Swapping side chains on a nanobody against a MoaD/ThiS family protein

The target is a MoaD/ThiS family protein from Desulfobacterales: MSITVKTYLTMRQVMDNRAVFDVEFDRISIKNLLVELTLMFGPEFKSMVFEENTLNIGPHVRILVNGKHYGTLPDQLNTILTSDDEIGLFPPIAGG

The starting nanobody, numbered sequentially along its chain: QVQLVESGGGLVQAGGTLKLSCAASGSLSSFDSMAWYRQAPGKQRELVASITVSGIAMYADSVKGRFTISKDNAENTLYLRMNSLKPEDTAVYYCKAKRHSETDSYDYWGQGTQVTVSS

Structure prediction before any mutation:
Amino acid sequence: MSITVKTYLTMRQVMDNRAVFDVEFDRISIKNLLVELTLMFGPEFKSMVFEENTLNIGPHVRILVNGKHYGTLPDQLNTILTSDDEIGLFPPIAGG
Amino acid sequence: QVQLVESGGGLVQAGGTLKLSCAASGSLSSFDSMAWYRQAPGKQRELVASITVSGIAMYADSVKGRFTISKDNAENTLYLRMNSLKPEDTAVYYCKAKRHSETDSYDYWGQGTQVTVSS
Repeated sequence: MSITVKTYLTMRQVMDNRAVFDVEFDRISIKNLLVELTLMFGPEFKSMVFEENTLNIGPHVRILVNGKHYGTLPDQLNTILTSDDEIGLFPPIAGG
Repeated sequence: QVQLVESGGGLVQAGGTLKLSCAASGSLSSFDSMAWYRQAPGKQRELVASITVSGIAMYADSVKGRFTISKDNAENTLYLRMNSLKPEDTAVYYCKAKRHSETDSYDYWGQGTQVTVSS
């Protein structure tokens, strides 16, 4: 199975300055994808997405699945992705 | 001491196939991820494909469907199988391994192998 990951704004800077990646997987949740991206891109990516010293998503991080915020999905971060899903990653914004 | 040695490059005609290898001096499972990068003359080095320790693969758009990254943990070797090669794929291909601490990343690079695709 394959999905497309799109990076926006300053998120791109911690992801090799690339706007789009194709990710191949057998079975993966949104949370598992973020963990795999941390393995790929390192602590700079981790610090933009996760709260310090945790695997909890920061309060201002936006993750869109086919244009919908993950929080509106029935399974939220545990949503299992399927082929041709498009994942949008946005950096945290100040404010709150 | 981490050592990475690439091999398998060469001259091939467009439409052809090559398989690159990257032999590591230690266990591949000690790295959080490994990748292939390439650099054409006059261009910046760019990511081609990467694979995490758990086996999740990621590809640049330009190689999706043509290239396959894989690893053999028993042989401590990373592979890149390149099909349907184009002249635009001509570059030096580098193996990279990455290991993270909480705050830092450590990259280890091979010396590269030349791939030349003739029209």

All structures here, and all verdicts on whether a swap helps, harms or preserves binding, are computed rather than measured.

Q: What does I56K + E102Y do to the starting design?

A: The modelled interface deteriorates sharply, leaving no reliable pose. I56 in CDR2 had rested against the target's F25 and E36, while E102 in CDR3 only grazed the target. Putting a charge in place of a packed hydrophobic side chain is the likelier cause, though the swaps are not separated.

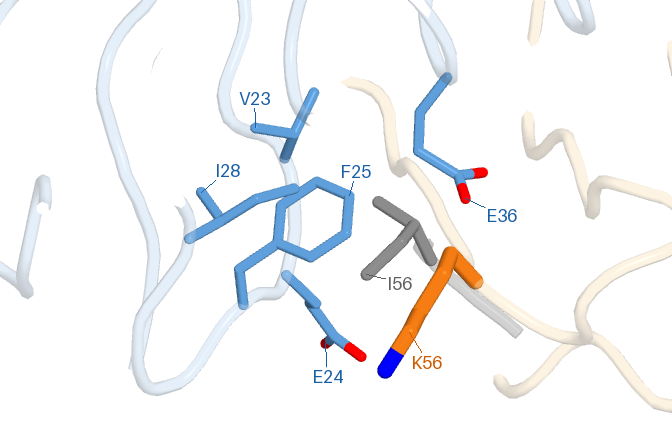
I56K near target F25 and E36, with the old side chain in gray, the new one in orange and target residues in blue. Only one of the repeated predictions is pictured each time, with dashes for its possible hydrogen bonds; only those that persist from model to model count as bonds in the text.

Q: How does I56Q fare alone?

A: Predicted affinity is far lower, again without a dependable pose. Glutamine is uncharged, so the spot beside the target's F25 seems to want a compact, nonpolar side chain.

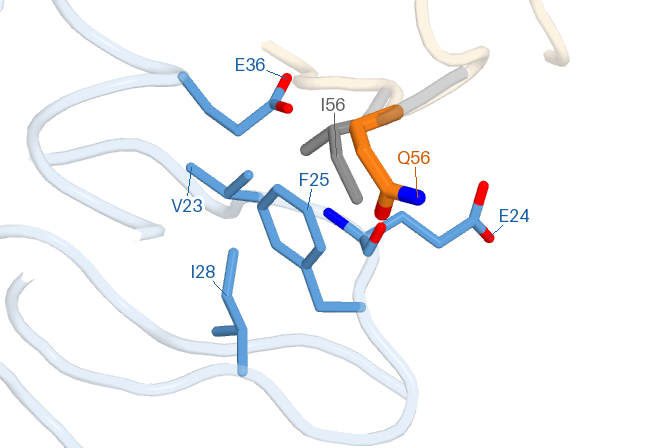
I56Q beside target F25, I28 and E36.

Q: What about S33W + S54K?

A: The pair is predicted to be strongly deleterious, and the binder finds no convincing placement. S33 in CDR1 had hydrogen-bonded to the backbone of target L39 and touched M40, while S54 in CDR2 bonded to E36. Either larger side chain may crowd this target helix, even though lysine complements the charge of E36.

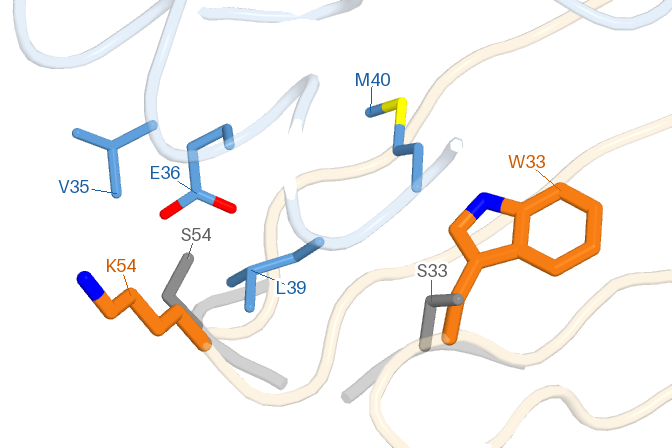
S33W + S54K with target E36, L39 and M40.

Q: What happens with T52I?

A: The modelled interface deteriorates greatly, and the pose becomes uncertain. T52 in CDR2 had both hydrogen-bonded to target E36 and nestled against E36, L39 and M40. Isoleucine keeps the branching but trades the hydroxyl for more bulk, which probably spoils that fit.

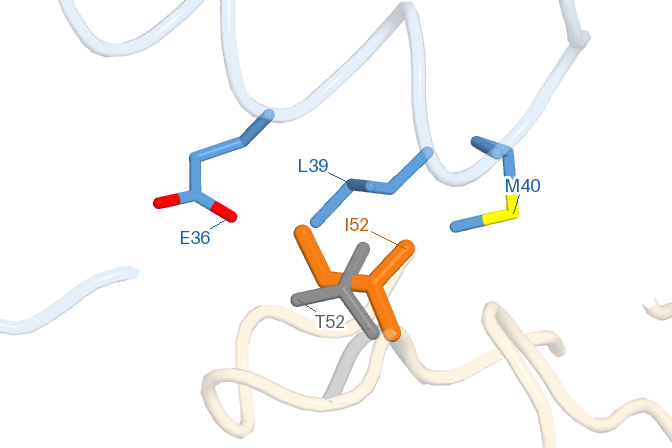
T52I facing target E36, L39 and M40.

Q: And S50L + E102Q?

A: Predicted affinity is much lower. L50 in CDR2 touches target M40 as serine did, and position 102 stays peripheral. Elsewhere, hydrogen bonds from binder S33 to L39 and binder Y37 to D16 vanish, as does T52's packing against E36. The larger leucine may be nudging the binder out of place.

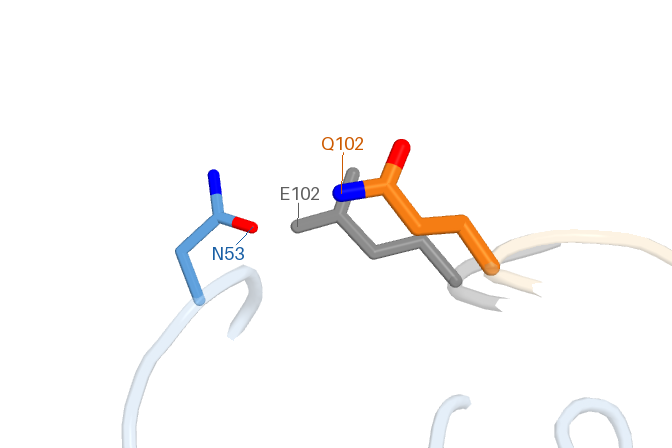
E102Q with target N53.

Q: What is the effect of D104H?

A: It is predicted to be neutral. Both side chains merely brush target P43, so this CDR3 position seems to matter little.

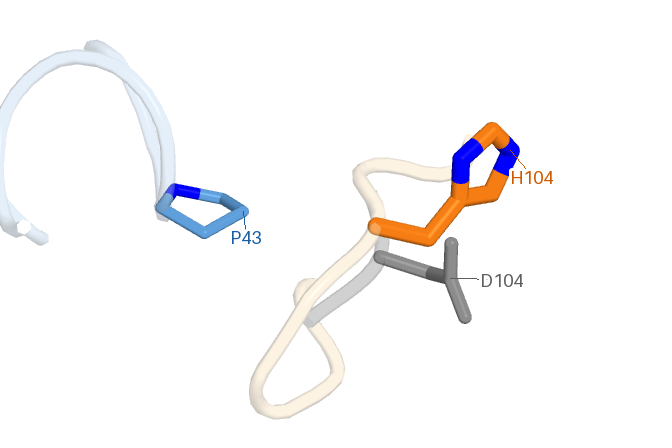
D104H near target P43.

Q: How about A57P + D104Y?

A: Predicted affinity is about the same, and the starting design remains the current lead. Position 57 in CDR2 pairs with target E24 backbone to backbone. Proline preserves that bond and adds some packing on E24, while Y104 only skims P43.

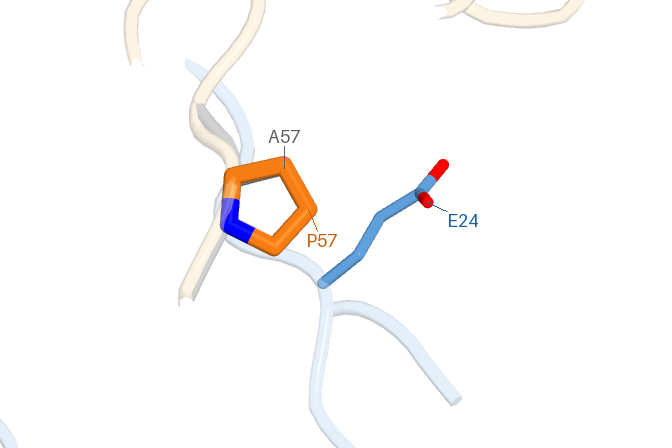
A57P next to target E24.

Q: What does K98R do?

A: The modelled interface improves, and this design becomes the current lead. K98 in CDR3 hardly reached target M40. Arginine forms a salt bridge with D16 and a hydrogen bond to the M40 backbone, probably thanks to its longer reach and multiple donors. Binder H100 also gains contact with target F41. The gain comes despite losing the same S33, Y37 and T52 contacts as S50L + E102Q, so those losses alone cannot explain that earlier result.

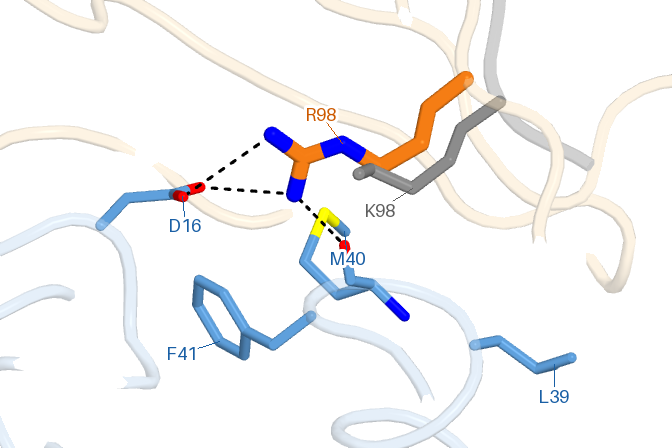
K98R with target D16, M40 and F41.

Q: With R98 in place, what comes of A57K + M58L?

A: Predicted affinity is higher, and both swaps join the current lead. K57 keeps the backbone pairing with target E24. L58 in CDR2 retains the target's hydrophobic F21, V23 and M40, and exchanges L37 for F41. Binder S33 regains its bond to L39, and framework residues E46 and L47 bond to target R18 and D16 respectively, although R98 loses its salt bridge. A better-fitting leucine is a plausible reason, but neither swap is tested alone.

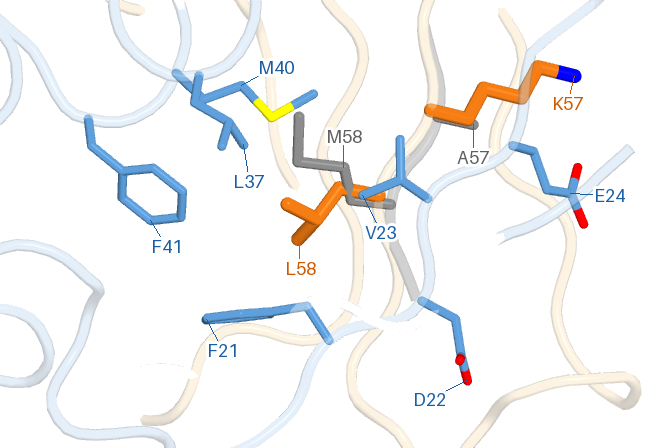
A57K + M58L with target F21, V23, E24, M40 and F41.

Q: How does D32T + L58F compare?

A: The modelled interface deteriorates. T32 in CDR1 adds a hydrogen bond to the backbone of target L39, but neighbouring S33 loses its own. F58 picks up target L37 and gives up F21 and F41, suggesting that the rigid ring fits this patch less well than leucine.

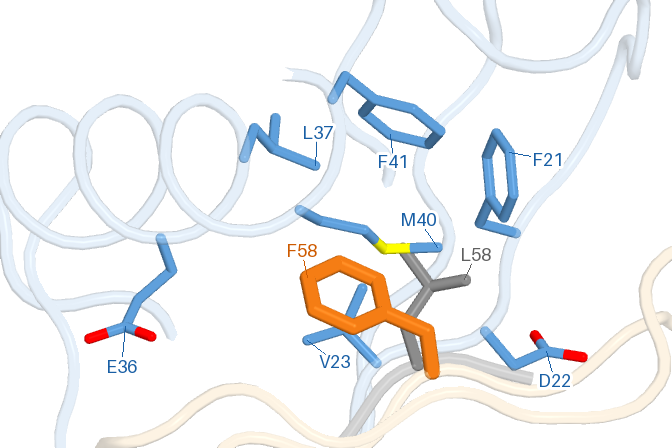
L58F among target F21, V23, L37, M40 and F41.

Q: What about S54L + I56E + L58D?

A: Predicted affinity is far lower, with no trustworthy pose. Binder position 54 loses the hydroxyl that bonded to target E36, and acids replace two hydrophobic anchors near an already acidic stretch of target. Any of these could be responsible.

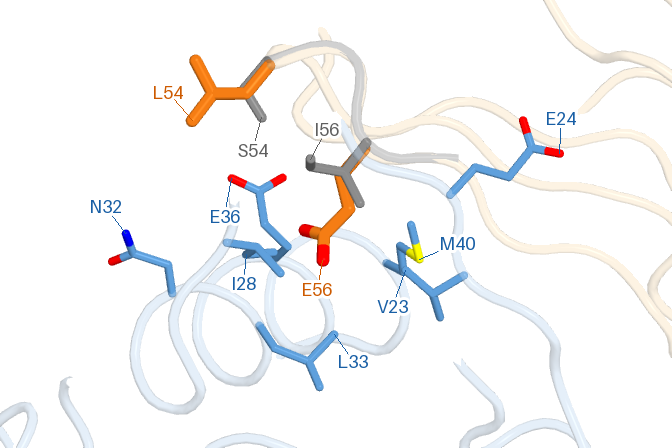
S54L + I56E laid onto the earlier design's pose, with target E24, I28, E36 and M40.

Q: What follows from D32I + S33Y + R98F?

A: The combination is predicted to be highly deleterious, and no clear pose emerges. Phenylalanine cannot make R98's hydrogen bonds to the backbone of target M40 and F41. Tyrosine, like tryptophan earlier, may be too big for binder position 33, though the blame cannot be apportioned.

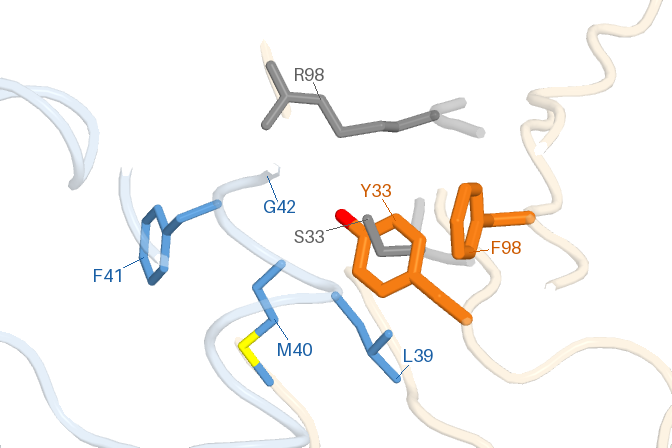
S33Y + R98F with target L39, M40, F41 and G42.

Q: And D32I + L58V?

A: Predicted affinity is lower. I32 touches target L39 much as aspartate did, but the shorter V58 no longer reaches F41 and may underfill the patch. Binder H100 also loses its hydrogen bonds to the backbone of target T38 and L39.

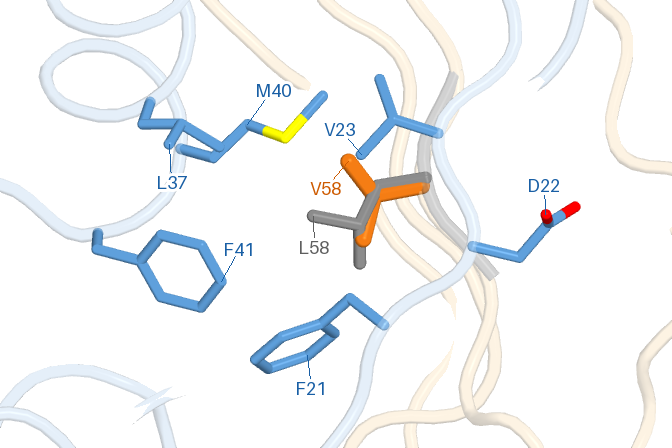
L58V with target F21, V23, M40 and F41.

Q: What does I56V + Y59N do?

A: The modelled interface holds steady, and the current lead stays. V56 keeps contact with target E36 but lets go of F25 and I28. N59 in CDR2 preserves the backbone pairing with D22 and replaces tyrosine's packing on E24 with hydrogen bonds to D22 and E24. Both swaps may be harmless, or they may offset each other.

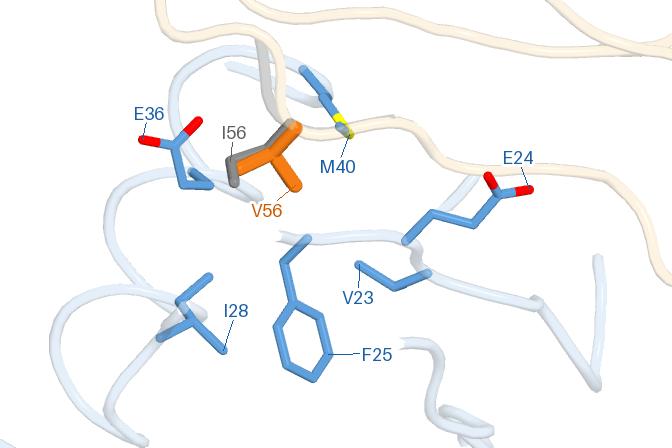
I56V near target F25, I28 and E36.

Q: How does R98K + D104T fare?

A: It is predicted to be neutral and is not carried forward. K98 lies against target M40 and F41 instead of bonding to their backbone, and T104 stays at the fringe by P43. Arginine's earlier advantage may depend on its surroundings, since its salt bridge to D16 is already absent from the current lead.

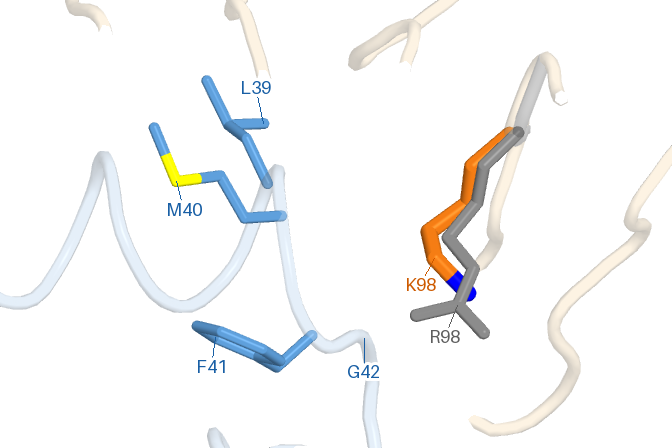
R98K beside target M40, F41 and G42.

Q: What about I56V + S101G + E102Y?

A: The set is predicted to be beneficial, and all three swaps enter the current lead. V56 trades target F25 and I28 for M40 while keeping E36. G101 and Y102 in CDR3 make no lasting target contact, and binder H100 loses its hold on T38 and L39. The contacts do not explain the gain, though a change in CDR3 shape might contribute.

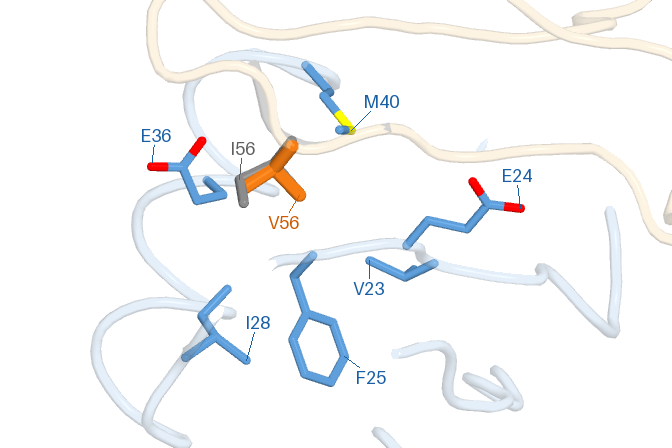
I56V with target F25, I28, E36 and M40.

Q: What happens with T52S + L58Y?

A: The modelled interface deteriorates severely. S52 still hydrogen-bonds to target E36 but, lacking threonine's methyl, no longer packs against E36, L39 and M40. Y58 exchanges F41 for L37, as phenylalanine did. Binder D32 also loses contact with L39, and binder E46 its salt bridge with R18. Lost packing and an awkward ring could both contribute.

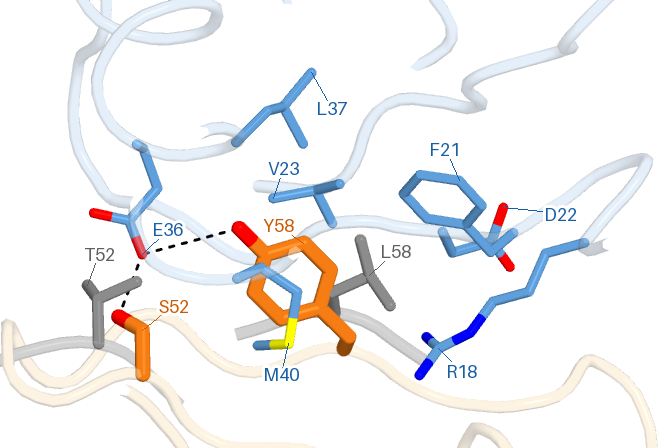
T52S + L58Y with target R18, F21, V23, E36, L37 and M40.

The best design overall carries I56V + A57K + M58L + K98R + S101G + E102Y. Its modelled interface is confident and far better than the starting one.

Its sequence is: QVQLVESGGGLVQAGGTLKLSCAASGSLSSFDSMAWYRQAPGKQRELVASITVSGVKLYADSVKGRFTISKDNAENTLYLRMNSLKPEDTAVYYCKARRHGYTDSYDYWGQGTQVTVSS

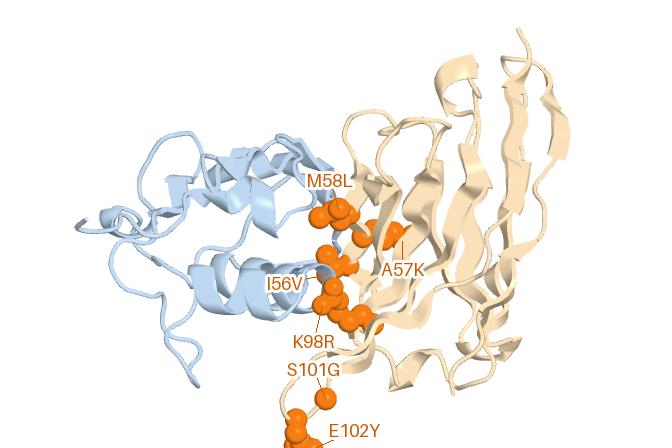
The final complex, with the target in pale blue, the binder in pale orange and side chains that differ from the start as orange spheres.

Against this target, the predictions favor a closely fitted CDR2 spanning the helix at E36 to F41 and the neighbouring strand. At binder position 58 they favor leucine, which reaches target F21, V23, M40 and F41. Designs with an aromatic ring, valine or aspartate there do worse, though always alongside other swaps. Position 56 suits isoleucine or valine, while polar and charged replacements accompany large predicted losses. Position 52 suits threonine, which offers a hydroxyl to target E36 and a methyl for packing. Small serines at 33, 50 and 54 are best kept, since every design that enlarges one does far worse.

Binder positions 57 and 59 pair with the target strand through their backbones and appear more forgiving, as does peripheral 104. A long, basic side chain is favored at 98, with arginine's edge over lysine depending on context. In the final model, framework E46 and D61 form salt bridges with target R18, and K64 with target D22, although no swap tests them. Above all, the predictions favor avoiding extra bulk against the target's L39 and M40, and keeping charge away from binder positions 56 and 58.